# Mutating a minibinder against PrpE

The target was the bacterial bis(5'-nucleosyl)-tetraphosphatase PrpE (asymmetrical).

Target sequence: MAYDIISDIHGCYDEMIALMQKLGYEVKDGTPVHSEDRTLVFAGDLTDRGPKSVEVMRFVAKAYEKGAVRYVPGNHCNKLYRYLKGNPVKVMHGLETTAAELKELSPADRTEVSRQFIRLYESAPLYDILHNGDLVVAHAGIKADDIGKYSRKVKEFVLYGDITGETHPDGRPVRRDWAAAYEGKAWIVYGHTPVKRPRIVNRTINIDTGCVFGNQLTGFRFPEHETVSVESSMPYDASRFREDHGRQA

Starting binder sequence: MKMTIEEYAASTLDAVLENLSGFQQEQLDQHGEISFVVKYDGERIRVWYNFDTKKFKWINLDDID

All structures and binding outcomes described here were computed, and none was measured.

## 1. D62->R

Binder loop residue D62 lay against target K79 and formed a salt bridge with target R82. With D62->R, the variant ranked far lower than the starting design, which remained the running best. No reliable binding pose emerged. The charge reversal probably replaced attraction to these basic residues with repulsion.

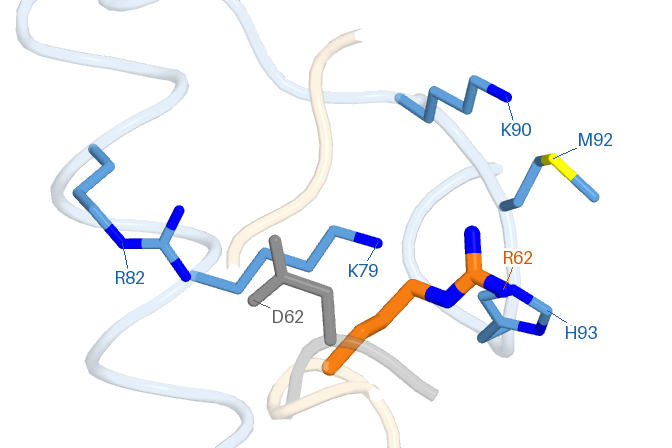
D62->R laid onto the earlier pose, with the old side chain gray, the new one orange, and target K79, R82, K90, M92 and H93 blue. Here and below, any dashes link polar atoms that lie close in one sampled model; the text goes by what most predictions agree on, which may be fewer bonds.

## 2. G42->D

G42->D added a side chain at a binder loop position that only grazed target P88, V89 and K90. This variant ranked higher and became the running best. D42 settled against P88 and V89, suggesting that it filled space glycine had left empty. Its negative charge may also have suited nearby K90.

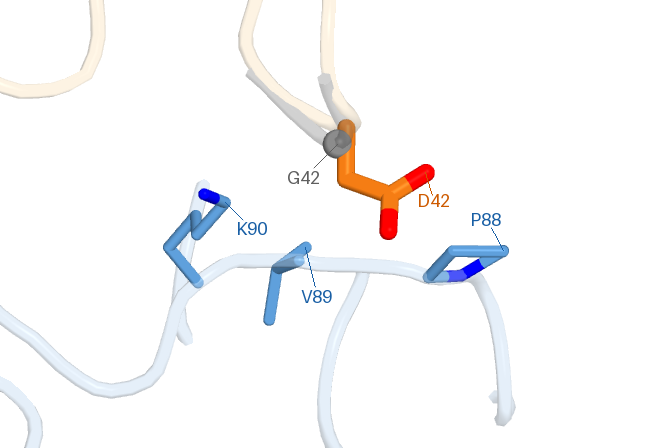
G42->D beside target P88, V89 and K90.

## 3. R44->L, W48->F, K57->R, W58->H

These mutations fell in the binder's second and third strands. R44 had contacted target R82, E156 and Y160, while W48 covered target I163, T164 and G165. K57 had engaged target T164, G165 and E166, and W58 just reached G165.

The combination ranked far lower than the running best and could not be placed with confidence. Shrinking W48 may have removed useful packing, but no single mutation could be blamed.

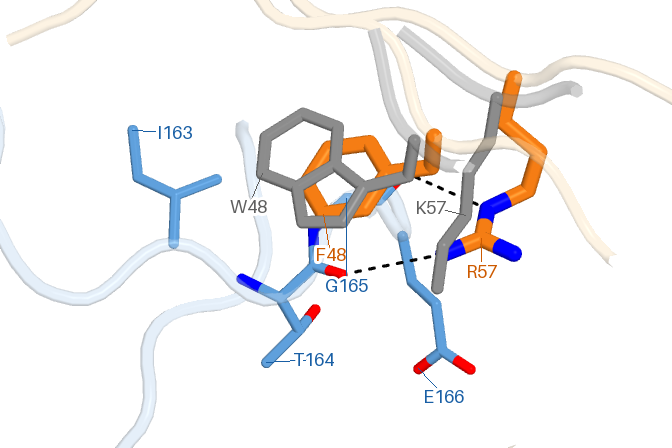
K57->R and W48->F near target I163, T164, G165 and E166.

## 4. E26->F, D42->S, L61->V, D62->G

Binder E26, in the second helix, had no lasting target contact. In the binder's loops, D42 touched target P88 and V89, L61 rested on target Y160, and D62 engaged target K79 and R82.

Replacing all four gave a variant that ranked far lower, with no dependable pose. Losing the charge of D62 was a plausible cause, as in the first variant, though the smaller side chains at 42 and 61 could also have mattered.

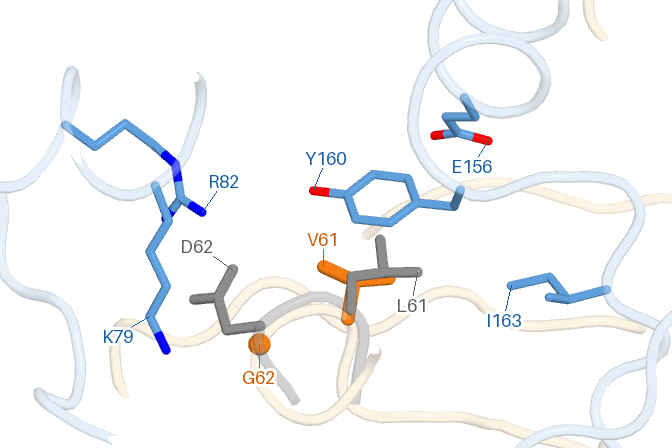
D62->G and L61->V with target K79, R82, E156, Y160 and I163.

## 5. E43->G

E43->G removed a side chain that lay along target K90 from the binder's second strand. The variant ranked lower. G43 made no steady contact, and binder K57 stopped packing against target E166, although binder D65 gained salt bridges to target R49 and R240. The cost probably came from lost K90 packing and from glycine's poor fit in a strand.

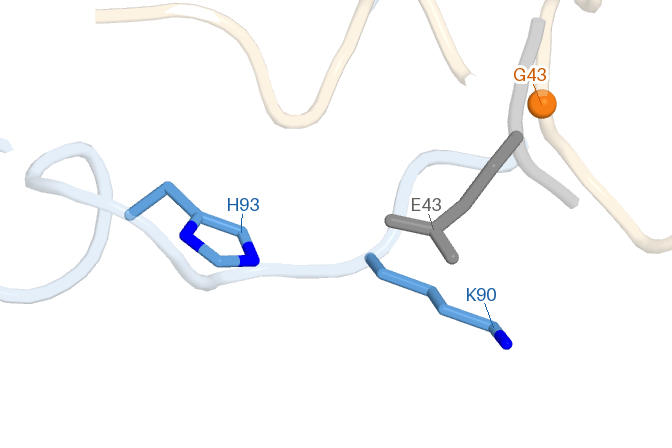
E43->G next to target K90 and H93.

## 6. F23->E, Q25->L, R44->L, I64->L

In the binder's second helix, F23 leaned on target K153 and Q25 had no stable partner. Strand residue R44 touched target R82, formed a salt bridge with target E156 and hydrogen-bonded to target Y160. In the binder's tail, I64 met target Y160, P173 and H192, and its backbone bonded to target N75.

Together the mutations ranked higher, and all four joined G42->D in the running best. E23 kept the K153 packing and added hydrogen bonds to target S151 and the K153 backbone. L25 made no steady contact, and L44 retained only R82. L64 kept Y160 and P173, while its backbone bond moved to target H76. Binder D42 also gained a backbone-to-backbone hydrogen bond with target K90, and binder D65 reached target P194.

The new hydrogen bonds and the removal of a positive charge beside R82 were plausible benefits, but neither was tested alone.

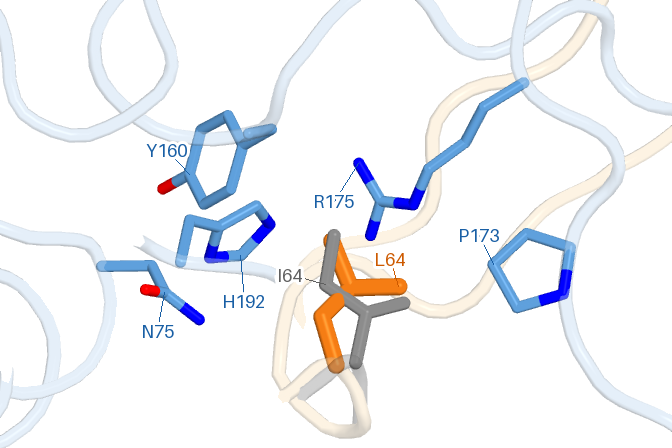
I64->L among target N75, Y160, P173, R175 and H192.

## 7. K57->R

On the binder's third strand, K57 hydrogen-bonded to the target T164 backbone, lay against G165 and E166, and paired with the charge of E166. K57->R ranked about level with the running best and was not kept. Arginine preserved everything except the E166 packing, so either long, basic side chain appeared adequate.

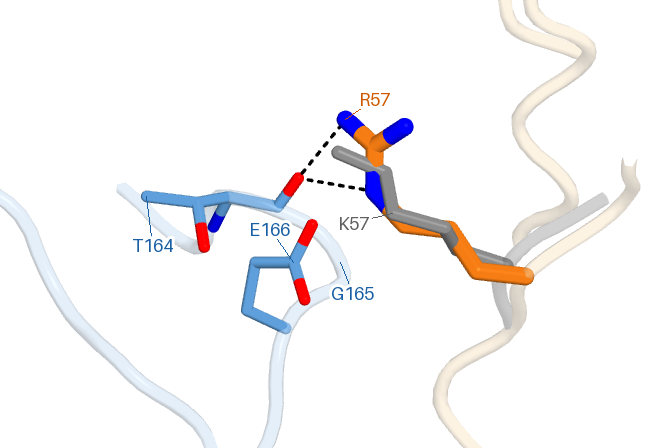
K57->R facing target T164, G165 and E166.

## 8. D41->K, D42->G, L44->F, W48->Y

Binder D41 had formed a salt bridge with target K90, and D42 contacted the target loop from P88 to K90. On the adjoining strand, L44 touched target R82 and W48 covered target I163 through G165.

This set ranked far lower and yielded no trustworthy pose. Putting lysine opposite K90 while undoing the favorable G42->D probably disrupted the pairing of the two loops, though the aromatic substitutions may have contributed.

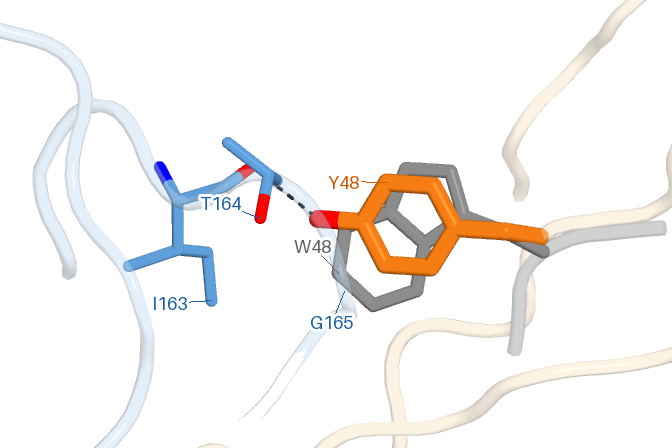
W48->Y over target I163, T164 and G165.

## 9. E43->G, L44->F, W48->Y, K57->R

Among these binder strand residues, E43 lay along target K90 and hydrogen-bonded to target H93, and L44 met target R82. W48 and K57 together spanned target I163 through E166.

The variant ranked far below the running best, and its placement was too uncertain to assign contacts. Alone, E43->G had been harmful in an earlier design and K57->R neutral. The larger drop suggested an added cost from L44->F, W48->Y or the combination.

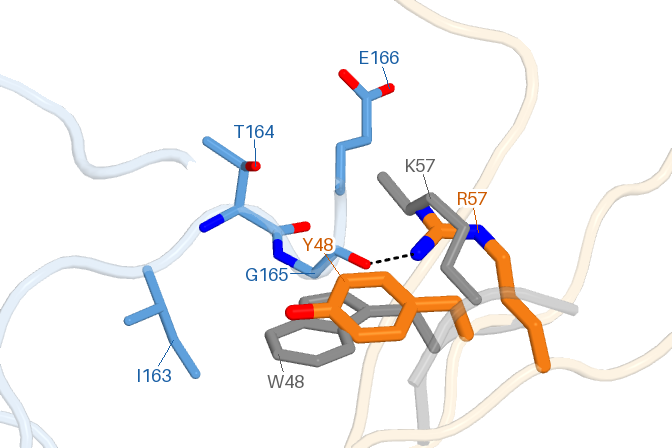
W48->Y and K57->R alongside target I163, T164, G165 and E166.

## 10. K39->I, W48->F, K57->R, I59->V

Binder K39, on the first strand, had no persistent target contact. W48 and K57 lay along target I163 through E166, and third-strand I59 touched target I163, G165 and P173.

A far lower ranking followed. F48 lost I163, and R57 lacked the E166 salt bridge. V59 kept its predecessor's partners, and I39 found none. Thinner coverage of this target loop may have hurt, although an effect of replacing K39 could not be excluded.

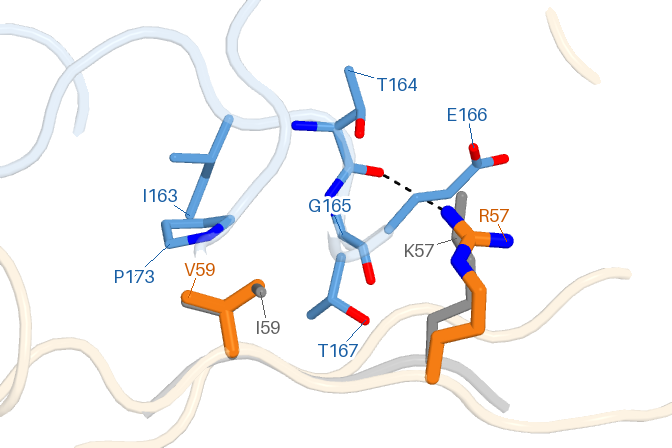
I59->V and K57->R near target I163 through T167 and P173.

## 11. D63->S

In the binder's tail, D63 both touched and hydrogen-bonded to target H93. D63->S left the ranking essentially unchanged and was not carried forward. Serine stayed against H93 without the hydrogen bond, and binder D65 lost its backbone bond to target H76. Neither bond seemed essential here.

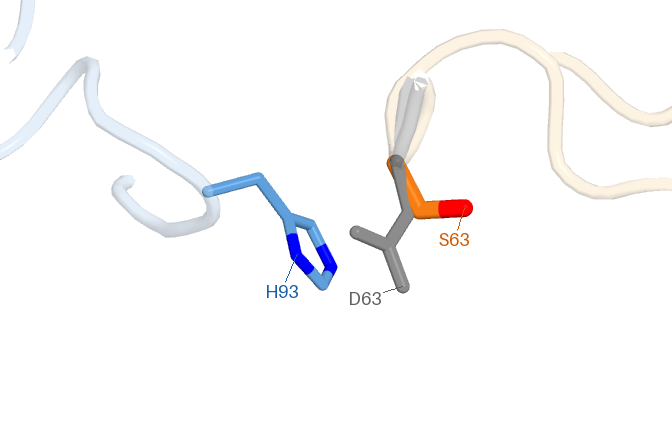
D63->S beside target H93.

## 12. K39->R, D41->N, L44->R, K57->R

Before mutation, binder K39 had no regular partner, D41 paired with target K90, L44 rested on target R82, and K57 engaged target T164 through E166.

The resulting variant ranked far lower. R39 and N41 made no steady contacts, and R57 lost E166. R44 regained its hydrogen bond to target Y160 but brought a like charge close to R82. Binder E23 lost its bond to target S151, and D42 lost contacts with target V89 and K90.

New contacts from binder V37, E43 and L61 to target R152, K90 and E156, respectively, did not compensate. A more positive binder probably suited this largely basic surface poorly.

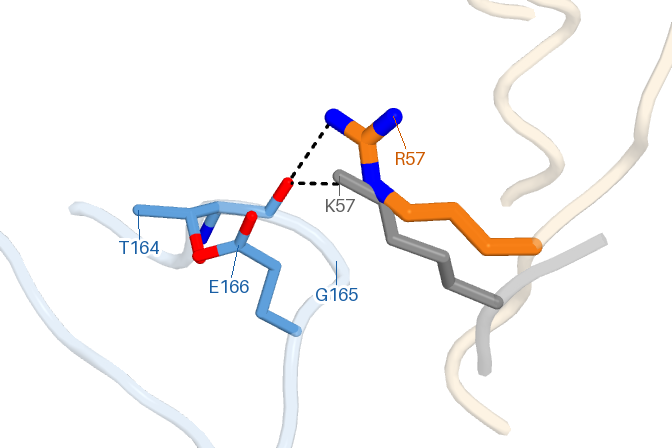
K57->R with target T164, G165 and E166.

## 13. D41->Q

Binder loop residue D41 lay against target K90 in a salt bridge. Changed alone to the longer, neutral glutamine, it gave a variant that ranked lower. Q41 scarcely reached K90, and binder L64 lost its contact with target P173. This supported the inference that a negative charge at 41 helped hold K90.

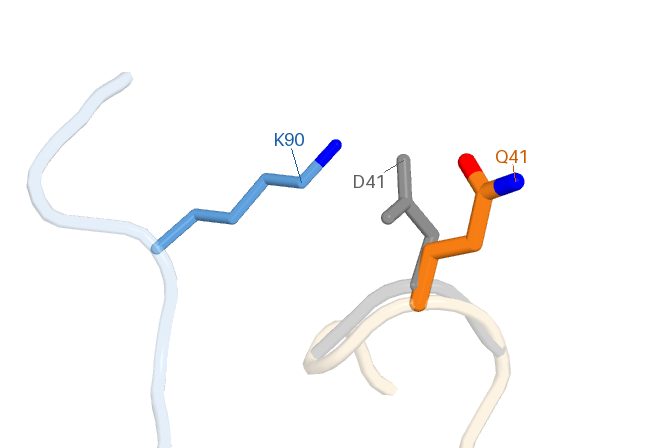
D41->Q opposite target K90.

## 14. E23->L, V37->A, K57->H, D63->E

Binder E23 had hydrogen-bonded to target S151 and K153, while first-strand V37 only brushed target R152 and E156. K57 had paired with target E166, and D63 had bonded to target H93.

With these mutations the design ranked far lower, and no convincing pose was found. Leucine could not supply the side-chain hydrogen bonds of E23, and the mostly neutral histidine was an unlikely partner for E166. Either loss might have contributed.

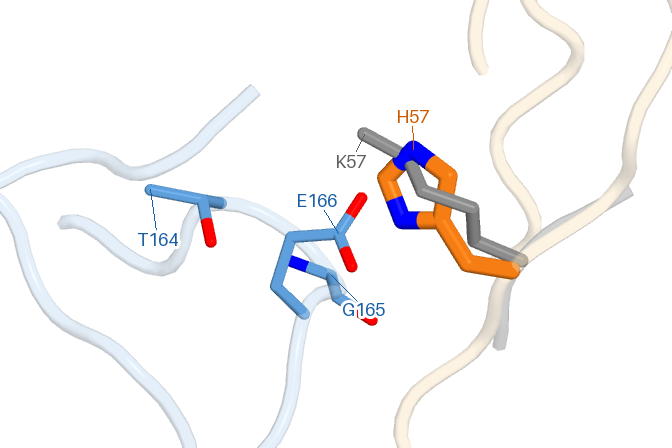
K57->H near target T164, G165 and E166.

## 15. L64->R

Binder tail residue L64 nestled against target Y160 and P173, with its backbone bonded to target H76. L64->R ranked far lower. Arginine retained only P173, and neighboring D65 lost its backbone bonds to target N75 and H76 and its contact with P194. The long, charged side chain apparently fitted this hydrophobic spot badly and unsettled the tail.

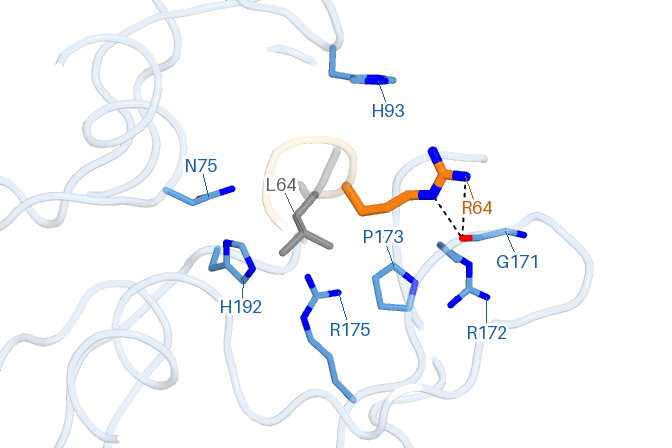
L64->R amid target N75, H93, P173, R175 and H192.

## 16. K39->E

K39->E reversed the charge of a first-strand binder residue with no steady target contact. The variant ranked far lower. Yet E39 gained a salt bridge to target K155, and binder V37 gained packing against target E156. The contacts did not explain the drop.

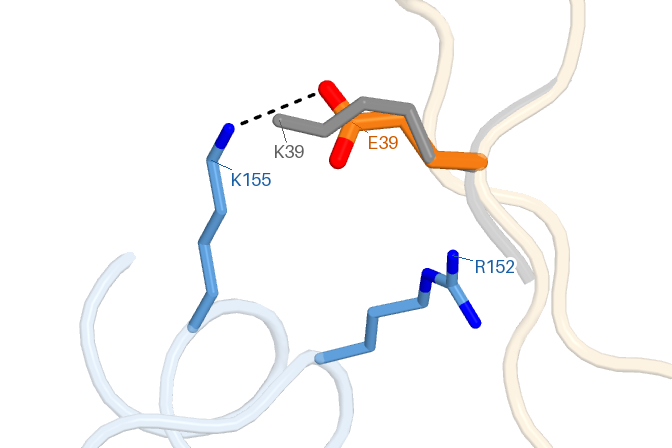
K39->E near target R152 and K155, with the old binder laid onto the new pose.

## 17. K39->Y, L44->S, R46->W, D65->T

Binder K39 lacked a stable partner, L44 touched target R82, and second-strand R46 formed a salt bridge with target E156. Terminal D65 rested on target P194 and made backbone hydrogen bonds to target N75, H76 and H192.

This combination ranked far below the running best. Y39 made no lasting contact, S44 hardly reached R82, and T65 kept only the H76 bond. W46 traded the salt bridge for packing against target E156 and I163. The losses probably outweighed that packing and a new salt bridge from binder E43 to target K90, though replacing K39 may also have mattered.

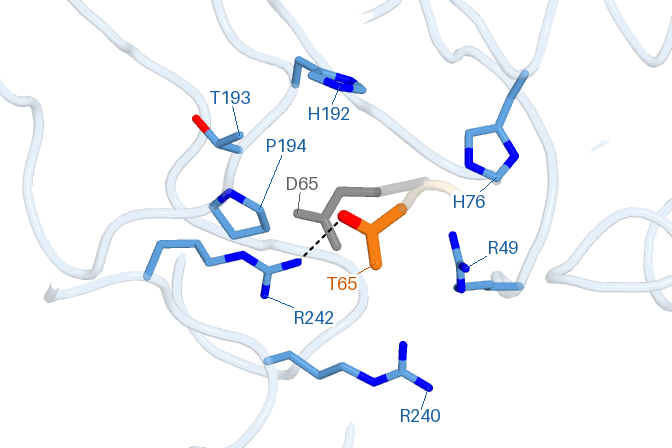
D65->T among target R49, H76, H192, T193, P194, R240 and R242.

## 18. I5->V

I5->V shortened a side chain in the binder's first helix that had no steady target contact. The variant ranked about the same, and the running best stood. V5 also stayed off the target, consistent with a conservative change away from the interface.

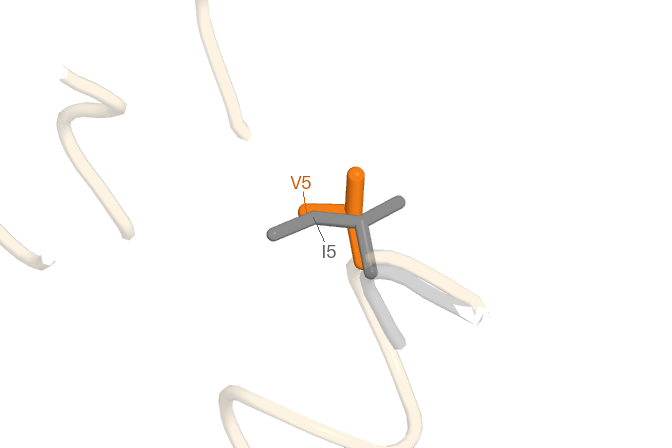
I5->V, with no target residue close enough to be drawn.

## The best design and what the predictions favored

Variant 6 was the overall best, carrying F23->E, Q25->L, G42->D, R44->L and I64->L. It ranked far higher than the start, and its interface was predicted with confidence.

Final binder sequence: MKMTIEEYAASTLDAVLENLSGEQLEQLDQHGEISFVVKYDDELIRVWYNFDTKKFKWINLDDLD

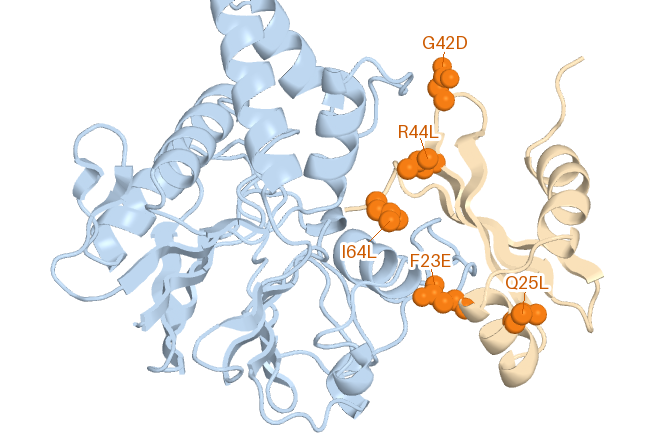
The final complex, with the target pale blue, the binder pale orange and the side chains that differ from the start as orange spheres.

The predictions favored acidic binder residues facing the target's basic patches: D41, D42 and E43 around target K90, and D62 beside target K79 and R82. Single mutations supported each of these. A hydrogen-bonding E23 near target S151 and K153, and a nonpolar L44 against R82, were supported only in combinations.

Positive charge suited the places where the target offered an acid, with binder R46 at target E156 and lysine or arginine at binder position 57 facing target E166. Hydrophobic binder residues W48, I59, L61 and L64 covered the target patch around Y160, I163, G165 and P173, while the backbone of the binder's tail bonded to target N75, H76 and H192. Binder positions 5 and 63 tolerated valine and serine, respectively.

The predictions argued against arginine at binder positions 62 and 64, glycine at 42 and 43, and removing the charge at 41. Smaller aromatics at 48 were suspect, though never tested alone. They also favored keeping binder K39, since every variant that replaced it ranked far lower despite its lack of a steady target contact.